Client: Which surface of this HMA domain-containing protein from Lactobacillaceae does my antibody Fv cover?

Target: MSGENIMEKTYAVEGMKCQGCVDTVTEKISNVSGVTNASVSLENNNVTVSGDFEENELKSSLDDTHYNIK

Starting Fv: VH: QVQLTESGPGLVAPSQSLSITCTVSGFSLTSRNVHWVRQPPGKGLEWLVVIEQGGTTYYNSALKSRLSISKDNSKSQVFLKMNSLQTDDTAMYYCARIGKANYWGQGTTLTVSS VL: DIELTQSPATLSVTPGDSVSLSCRASQSDDIDIHWYQQKSHESPRLLIKYEDELVSGIPSRFSGSGSGTDFTLSINSVETEDFGMYFCQQLLGFPWTFGGGTKLEIK

Predicted complex (target, then binder):
């Protein structure tokens, strides 16, 4: 019923080595405006993000970490 | 150029409130997080709070009951408030970007004394 | 909260000596560590980010190492401009915390 543009995209994430890293990336991405779900995979070095969000805001959300979205 | 500049009251009596402003330039508050850190004279650094680009806040748990942070994105200002000041709140207060890039303001001194 | 313990509290050296400053974390997870230099009446100056990445413009005599809970800042052949306070900072989780500092002073 939503008239909003909901999308799902997967991004490579550099720098993750442990579950603590996964938790941090998940939290930071989930705080971005318009994100409704963030699913991080340590094994695949990526995050799948759902919602109506701006890609540049995903990237800048990790600014105070050493992780990078590609 | 990225700059952060703190301004505050300088001298405040015990039990009153601190209000200090961080004015930023060279970046948007909608795309970067801003942190507050303090340093008592001759002592180490204590992280206080962050306000994230989207408005989410995280507080030092020991100080959470007395701290609040807010910002005005259009004015490029971040506001720190601390209630119930005591003499051991005397410190240099810094706002900063910390992480991949690292920029600190020059700091503003707060003295809590009667 | 992650506590950072820096040792020694004070290191007295002669210019030309090589030194190592220690930062130990209370938790064993991989922790992101920054190292700062601070001189009197100045804001902290970042030297090393993320354990071992030398910041652009910082002399190559500074280096960082370590992992887990034990981290080291090394200064190869201390120069007179290096005297001052050194702090480590963890950036893994909030609240972010700083070590108590090591004072590097002339002998």
């Amino acid at each position: 019923m939503s008239g909003e543009n909901i999308m799902e995209k997967t991004y490579a994430v550099e720098g993750m080595k442990c579950q603590g890293c996964v938790d941090t990336v998940t939290e930071k991405i989930s705080n971005v405006s318009g994100v409704t779900n963030a699913s991080v995979s340590l094994e695949n070095n990526n995050v799948t993000v759902s919602g109506d969000f701006e890609e540049n805001e995903l990237k800048s959300s990790l600014d105070d970490t050493h992780y990078n979205i590609k | 150029q990225v700059q952060l500049t703190e301004s505050g009251p300088g001298l405040v009596a015990p039990s009153q409130s601190l209000s200090i402003t961080c004015t930023v330039s060279g970046f948007s508050l909608t795309s970067r997080n801003v942190h507050w850190v303090r340093q008592p004279p001759g002592k180490g650094l204590e992280w206080l709070v962050v306000i994230e680009q989207g408005g989410t806040t995280y507080y030092n748990s020991a100080l959470k009951s007395r701290l609040s942070i807010s910002k005005d994105n259009s004015k490029s200002q971040v506001f720190l408030k601390m209630n119930s000041l005591q003499t051991d709140d005397t410190a240099m207060y810094y706002c900063a970007r910390i992480g991949k890039a690292n920029y600190w303001g020059q700091g503003t001194t707060l003295t809590v004394s009667s | 909260d992650i506590e950072l313990t820096q040792s020694p509290a004070t290191l007295s050296v002669t210019p030309g000596d090589s030194v190592s400053l220690s930062c130990r974390a209370s938790q064993s997870d991989d922790i992101d560590i920054h190292w700062y230099q601070q001189k009197s009446h100045e804001s902290p100056r970042l030297l090393i980010k993320y354990e071992d990445e030398l910041v652009s413009g910082i002399p190559s005599r500074f280096s960082g190492s370590g992992s887990g809970t034990d981290f080291t800042l090394s200064i190869n052949s201390v120069e007179t401009e290096d005297f001052g306070m050194y702090f480590c900072q963890q950036l893994l989780g909030f609240p972010w915390t700083f070590g108590g500092g090591t004072k590097l002073e002339i002998k």

Consultant: It covers helical residues around E27, K28, N31 and S60, and the loop from D63 to Y67. Numbering is sequential along each chain; antibody residues carry VH or VL, and the rest are the target's. All structures and binding changes here are computed, and none is confirmed by measurement.

Client: VL Y50 lies against T65 and H66 and hydrogen-bonds to the T65 backbone. Is VL Y50W a help, a hindrance or neither?

Consultant: A predicted help, so it becomes the running best. Tryptophan loses the hydrogen bond but still covers both residues, and its broader ring probably fits them better.

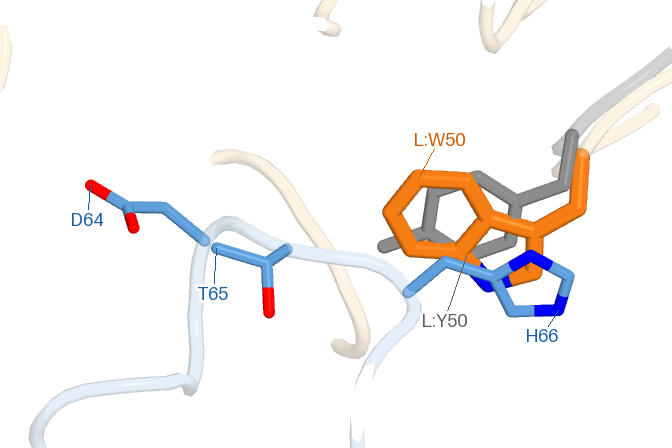
VL Y50W beside D64, T65 and H66, with the old side chain gray, the new one orange and target residues blue. The close-ups each come from a single predicted structure, whose polar contacts are dashed; the text goes by what most predictions agree on, which may be fewer bonds.

Client: VH K100, in CDR-H3, hydrogen-bonds to the backbones of L62, T65 and Y67, and its own backbone bonds to that of D63. Is binding lower or higher after VH K100N?

Consultant: Far lower, by prediction, and the mutant has no reliable placement. Asparagine is probably too short to reach the backbone oxygens, and lacks the charge that suits them.

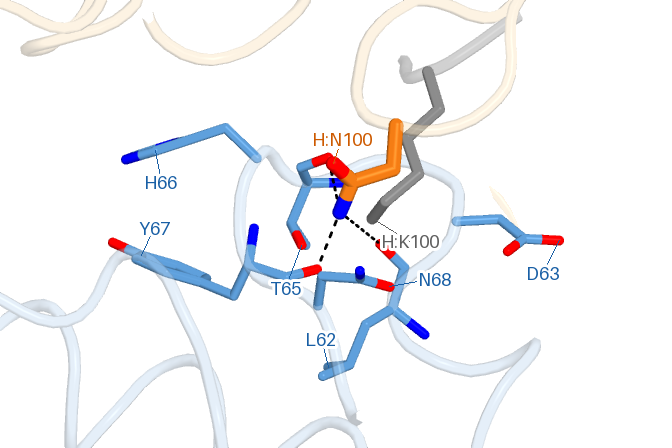
VH K100N beside L62, D63 and T65 to N68.

Client: VH N33 hydrogen-bonds to D64, VH K100 holds the loop backbone, and VL W50 covers T65 and H66. Is complex formation favoured or disfavoured by VH N33K/K100S with VL W50Q?

Consultant: Strongly disfavoured in the model, with no dependable pose. Losing the lysine could be enough, but the swaps cannot be judged separately.

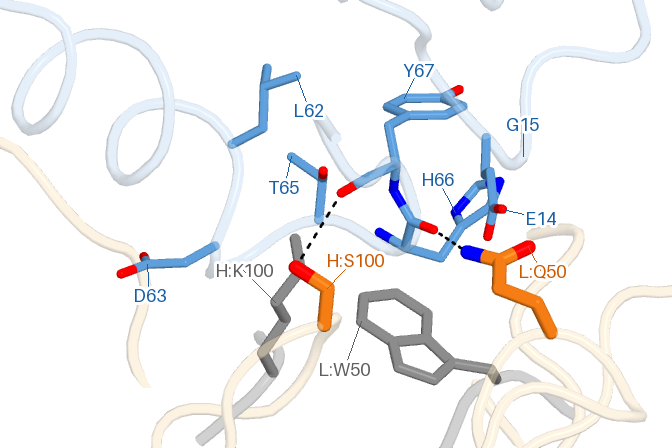
VH K100S and VL W50Q with nearby target residues, including L62, D63 and T65 to Y67.

Client: VL D32 only grazes H66 and Y67. Does VL D32M weaken or strengthen binding?

Consultant: Neither; predicted binding is steady, and the swap is not kept. Methionine settles against T65 and H66 while VH R32 loses its close fit with D63, perhaps an even trade.

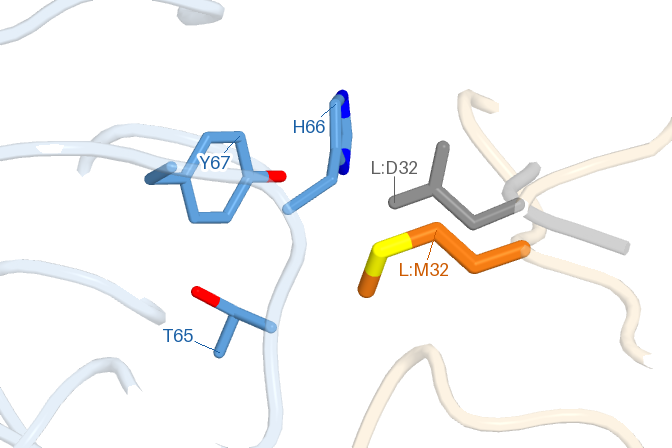
VL D32M beside T65, H66 and Y67.

Client: VH G99 skims D63 and D64, VL D32 skims H66 and Y67, and VL W50 rests on T65 and H66. What is your verdict on VH G99K with VL D32Y/W50Y?

Consultant: A large predicted hindrance, leaving the pose uncertain. A long lysine in place of glycine may crowd the loop, though this mutant cannot single it out.

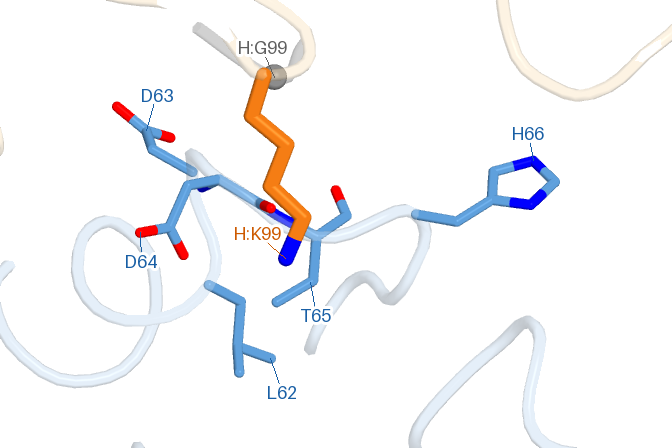
VH G99K laid onto the earlier design's pose, beside L62 to H66.

Client: VH R32 forms a salt bridge with D63, VH G99 sits by D63 and D64, and VL L91 brushes D64. Where does binding go after VH R32S/G99M with VL L91V?

Consultant: Much lower, the model says. Serine gives up the salt bridge, methionine presses on D64 and T65, and valine makes no lasting contact. CDR-H2 also loses contacts with N31 and E27. Lost charge pairing and added bulk are both plausible causes.

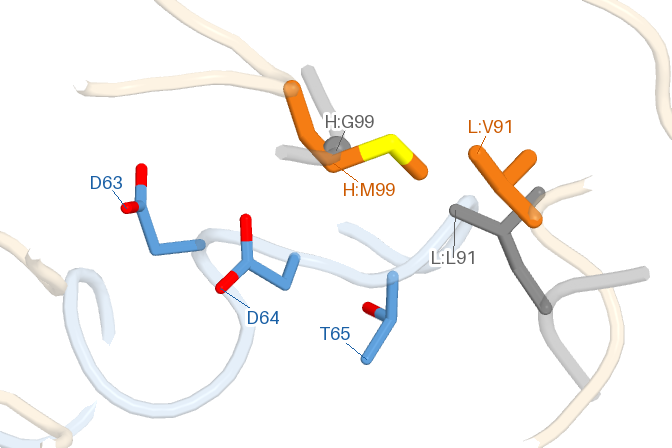
VH G99M and VL L91V beside D63, D64 and T65.

Client: VH H35 hydrogen-bonds to D64. Does VH H35Y favour or disfavour the complex?

Consultant: Neither; predicted formation is essentially unaffected, and histidine stays. Tyrosine also bonds to D64, suggesting either donor serves, although VH Y58 no longer leans on E27.

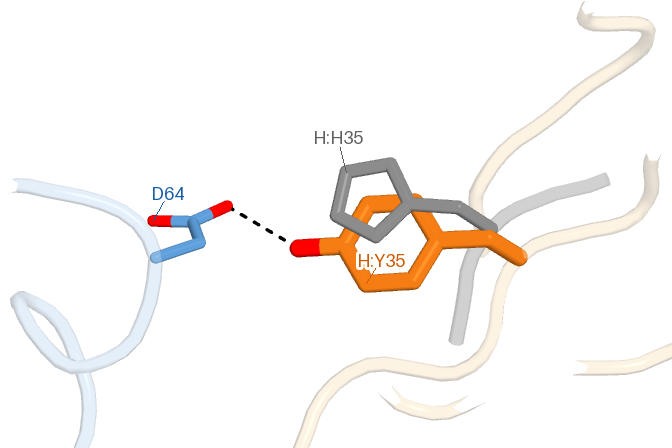
VH H35Y beside D64.

Client: VH R32 pairs with D63, VH T56 rests against N31, and VH G99 lightly meets D63 and D64. Does VH R32S/T56S/G99N weaken or strengthen binding?

Consultant: It is predicted to weaken it greatly, and no trustworthy pose emerges. As before, the arginine and glycine go together, so I cannot divide the blame.

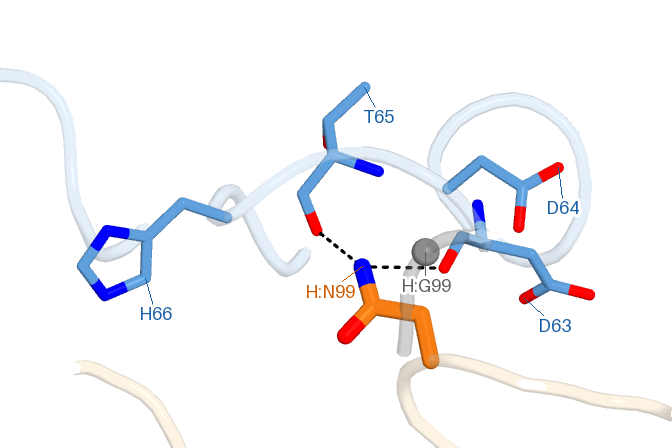
VH G99N beside D63 to H66.

Client: Back to VH K100 and its bonds to the L62, T65 and Y67 backbones. Is VH K100L a help or a hindrance?

Consultant: A severe hindrance, as computed. Leucine keeps the backbone bond and packing with D63, but its side chain cannot hydrogen-bond. The pose shifts, and CDR-H2 loses bonds to N31, E57 and S60. With asparagine also faring badly, I infer that lysine's long reach and charged tip anchor the complex.

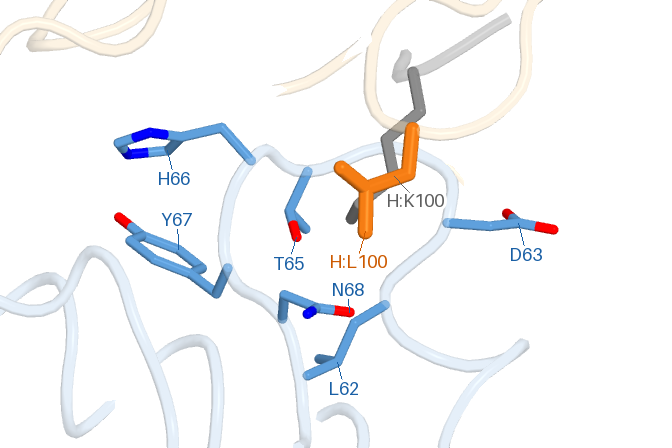
VH K100L beside L62, D63 and T65 to N68.

Client: VH G99 has only faint contact with D63 and D64. Is binding lower or higher after VH G99S alone?

Consultant: Far lower in the prediction. Serine bonds to D64 and the D63 backbone, and new bonds link VH N33 to D63 and VL E53 to H66. Yet VH E52 and VH T56 let go of N31, and VH R32 loosens against D63. Even a small side chain here may disturb the wider fit.

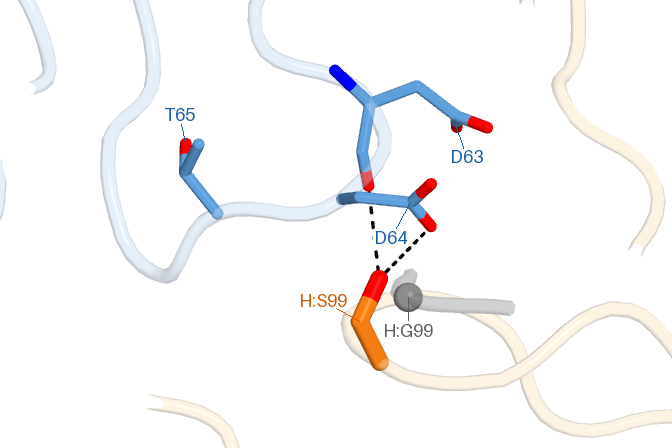
VH G99S beside D63, D64 and T65.

Client: VH E52 makes a salt bridge with K28 and a hydrogen bond to N31, but lies near the like-charged D64. Is the complex favoured or disfavoured by VH E52T?

Consultant: Disfavoured, by prediction. Threonine makes no stable contact, and the bonds from VH H35 to D64 and from VH Q53 to E57 and S60 disappear. Glutamate's attractions apparently outweigh any repulsion from D64.

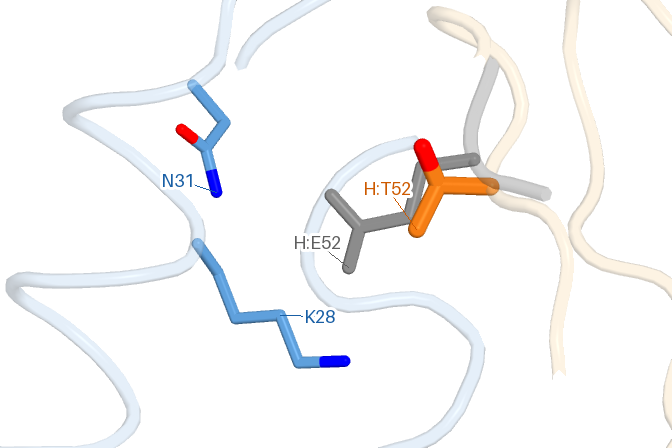
VH E52T beside K28 and N31.

Client: VL L91 just reaches D64. Does VL L91Q weaken or strengthen binding?

Consultant: It weakens modelled binding sharply. Glutamine bonds to the D64 backbone and VH K100 gains a bond to the D63 backbone, while VH H35 loses its bond to D64. Those contacts do not explain so large a drop.

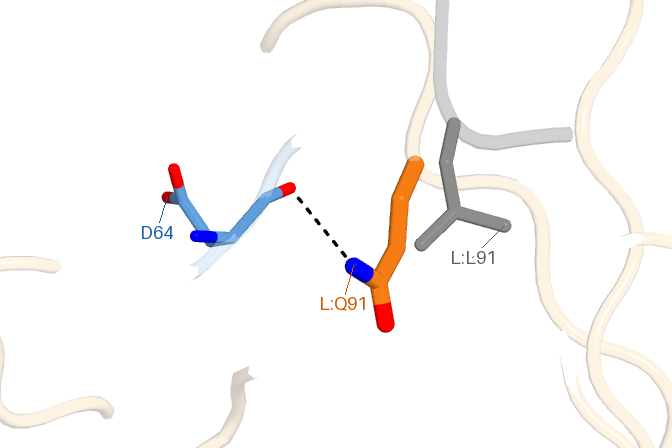
VL L91Q beside D64.

Client: VH S31 grazes S60 and D63, VL D30 grazes K17, and VL F94 grazes K28 and D64. What is your verdict on VH S31R with VL D30K/F94W?

Consultant: No real predicted change, so none is kept. Arginine lies against N56 and its backbone bonds to S60, lysine meets C18, and tryptophan bonds to E27. The VH H35 bond to D64 goes. These peripheral gains may be worth little, or may cancel against losses.

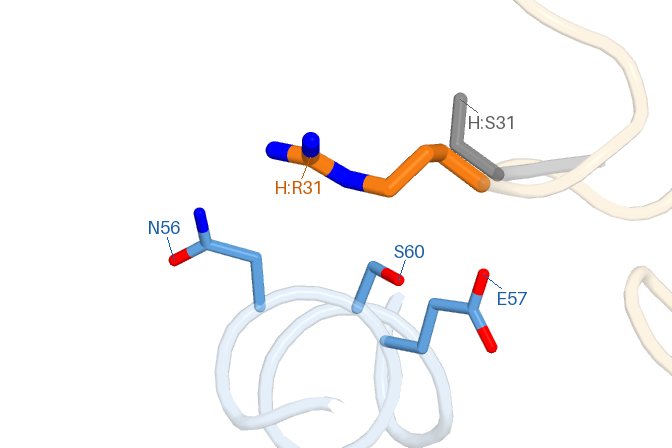
VH S31R beside N56, E57 and S60.

Client: VH I98 lightly touches D63 and D64, as VL D30 does K17 and VL F94 does K28 and D64. Is binding lower or higher after VH I98V with VL D30E/F94L?

Consultant: Higher, by prediction, and this becomes the running best. Valine keeps the light contact, glutamate reaches to lie along K17, and leucine has no persistent contact. VH R97 regains the salt bridge to D63 seen at the start. A longer acid plausibly suits K17, but no swap earns the credit alone.

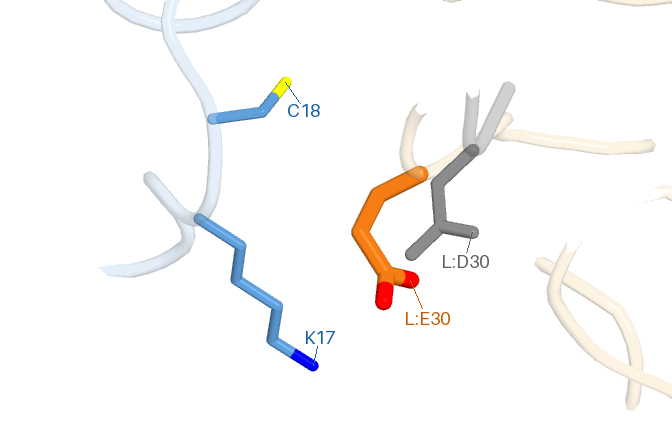
VL D30E beside K17 and C18.

Client: VL W50 covers T65 and H66. Does the reversal, VL W50Y, favour or disfavour the complex?

Consultant: The model disfavours it, so tryptophan stays. Tyrosine restores the bond to the T65 backbone but sits closely against only H66. Broad ring contact again seems worth more than that bond.

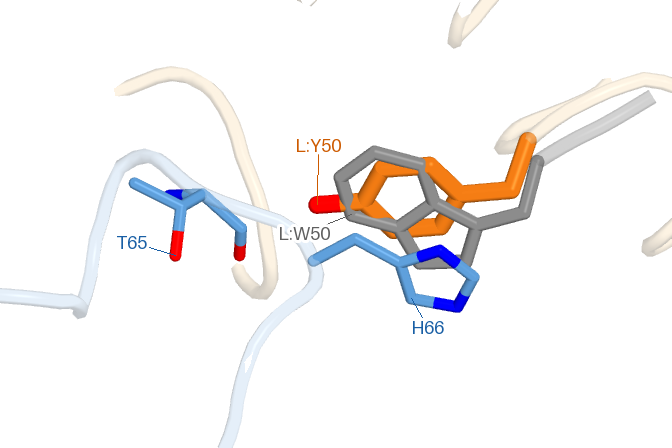
VL W50Y beside T65 and H66.

Client: VH G99 still sits at the edge of D63 and D64. Does VH G99H weaken or strengthen binding?

Consultant: It is expected to weaken it greatly, with no credible pose. Every mutant replacing this glycine fares badly, suggesting that space is tight or that CDR-H3 needs glycine's backbone flexibility.

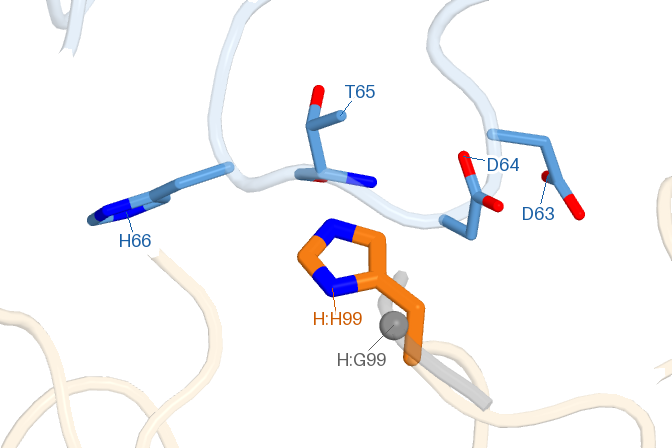
VH G99H laid onto the earlier design's pose, beside D63 to H66.

Client: Which design comes out best overall?

Consultant: The one carrying VH I98V and VL D30E/Y50W/F94L. It is predicted to bind far better than the start, with a confidently modelled interface.

Final Fv: VH: QVQLTESGPGLVAPSQSLSITCTVSGFSLTSRNVHWVRQPPGKGLEWLVVIEQGGTTYYNSALKSRLSISKDNSKSQVFLKMNSLQTDDTAMYYCARVGKANYWGQGTTLTVSS VL: DIELTQSPATLSVTPGDSVSLSCRASQSDEIDIHWYQQKSHESPRLLIKWEDELVSGIPSRFSGSGSGTDFTLSINSVETEDFGMYFCQQLLGLPWTFGGGTKLEIK

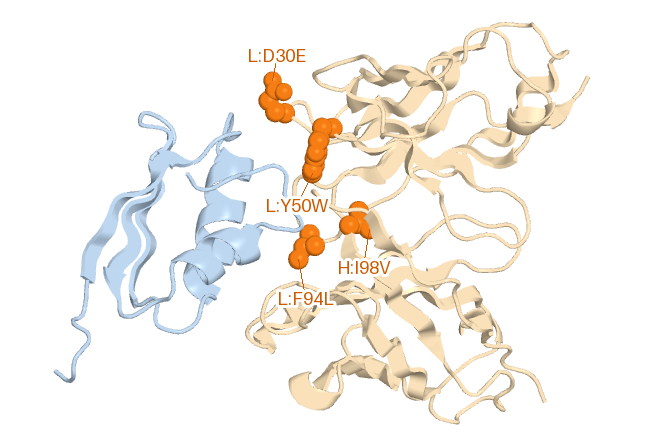
The final complex, with the target pale blue, the binder pale orange and side chains that differ from the start as orange spheres.

Client: So what does this target want from a binder?

Consultant: The predictions favour a close fit around the loop from L62 to Y67: lysine at VH 100 for the backbone oxygens, glycine at VH 99, and tryptophan at VL 50 across T65 and H66. In the best design, VH R32 and VH R97 pair with D63, while VH N33 and VH H35 donate bonds to D64 and VL W96 lies against it.

On the helices, they favour glutamate at VH 52 for K28 and N31, flanked by polar contacts from VH Q53 to E57 and S60 and from VH Y58 to E27 and N31. VL E30 beside K17 is supported only together with its companion swaps.

They argue against replacing VH K100 or VH G99, trading VH E52 for threonine, and putting glutamine at VL 91. Above all, avoid counting a new hydrogen bond as a gain before seeing what the rest of the interface gives up.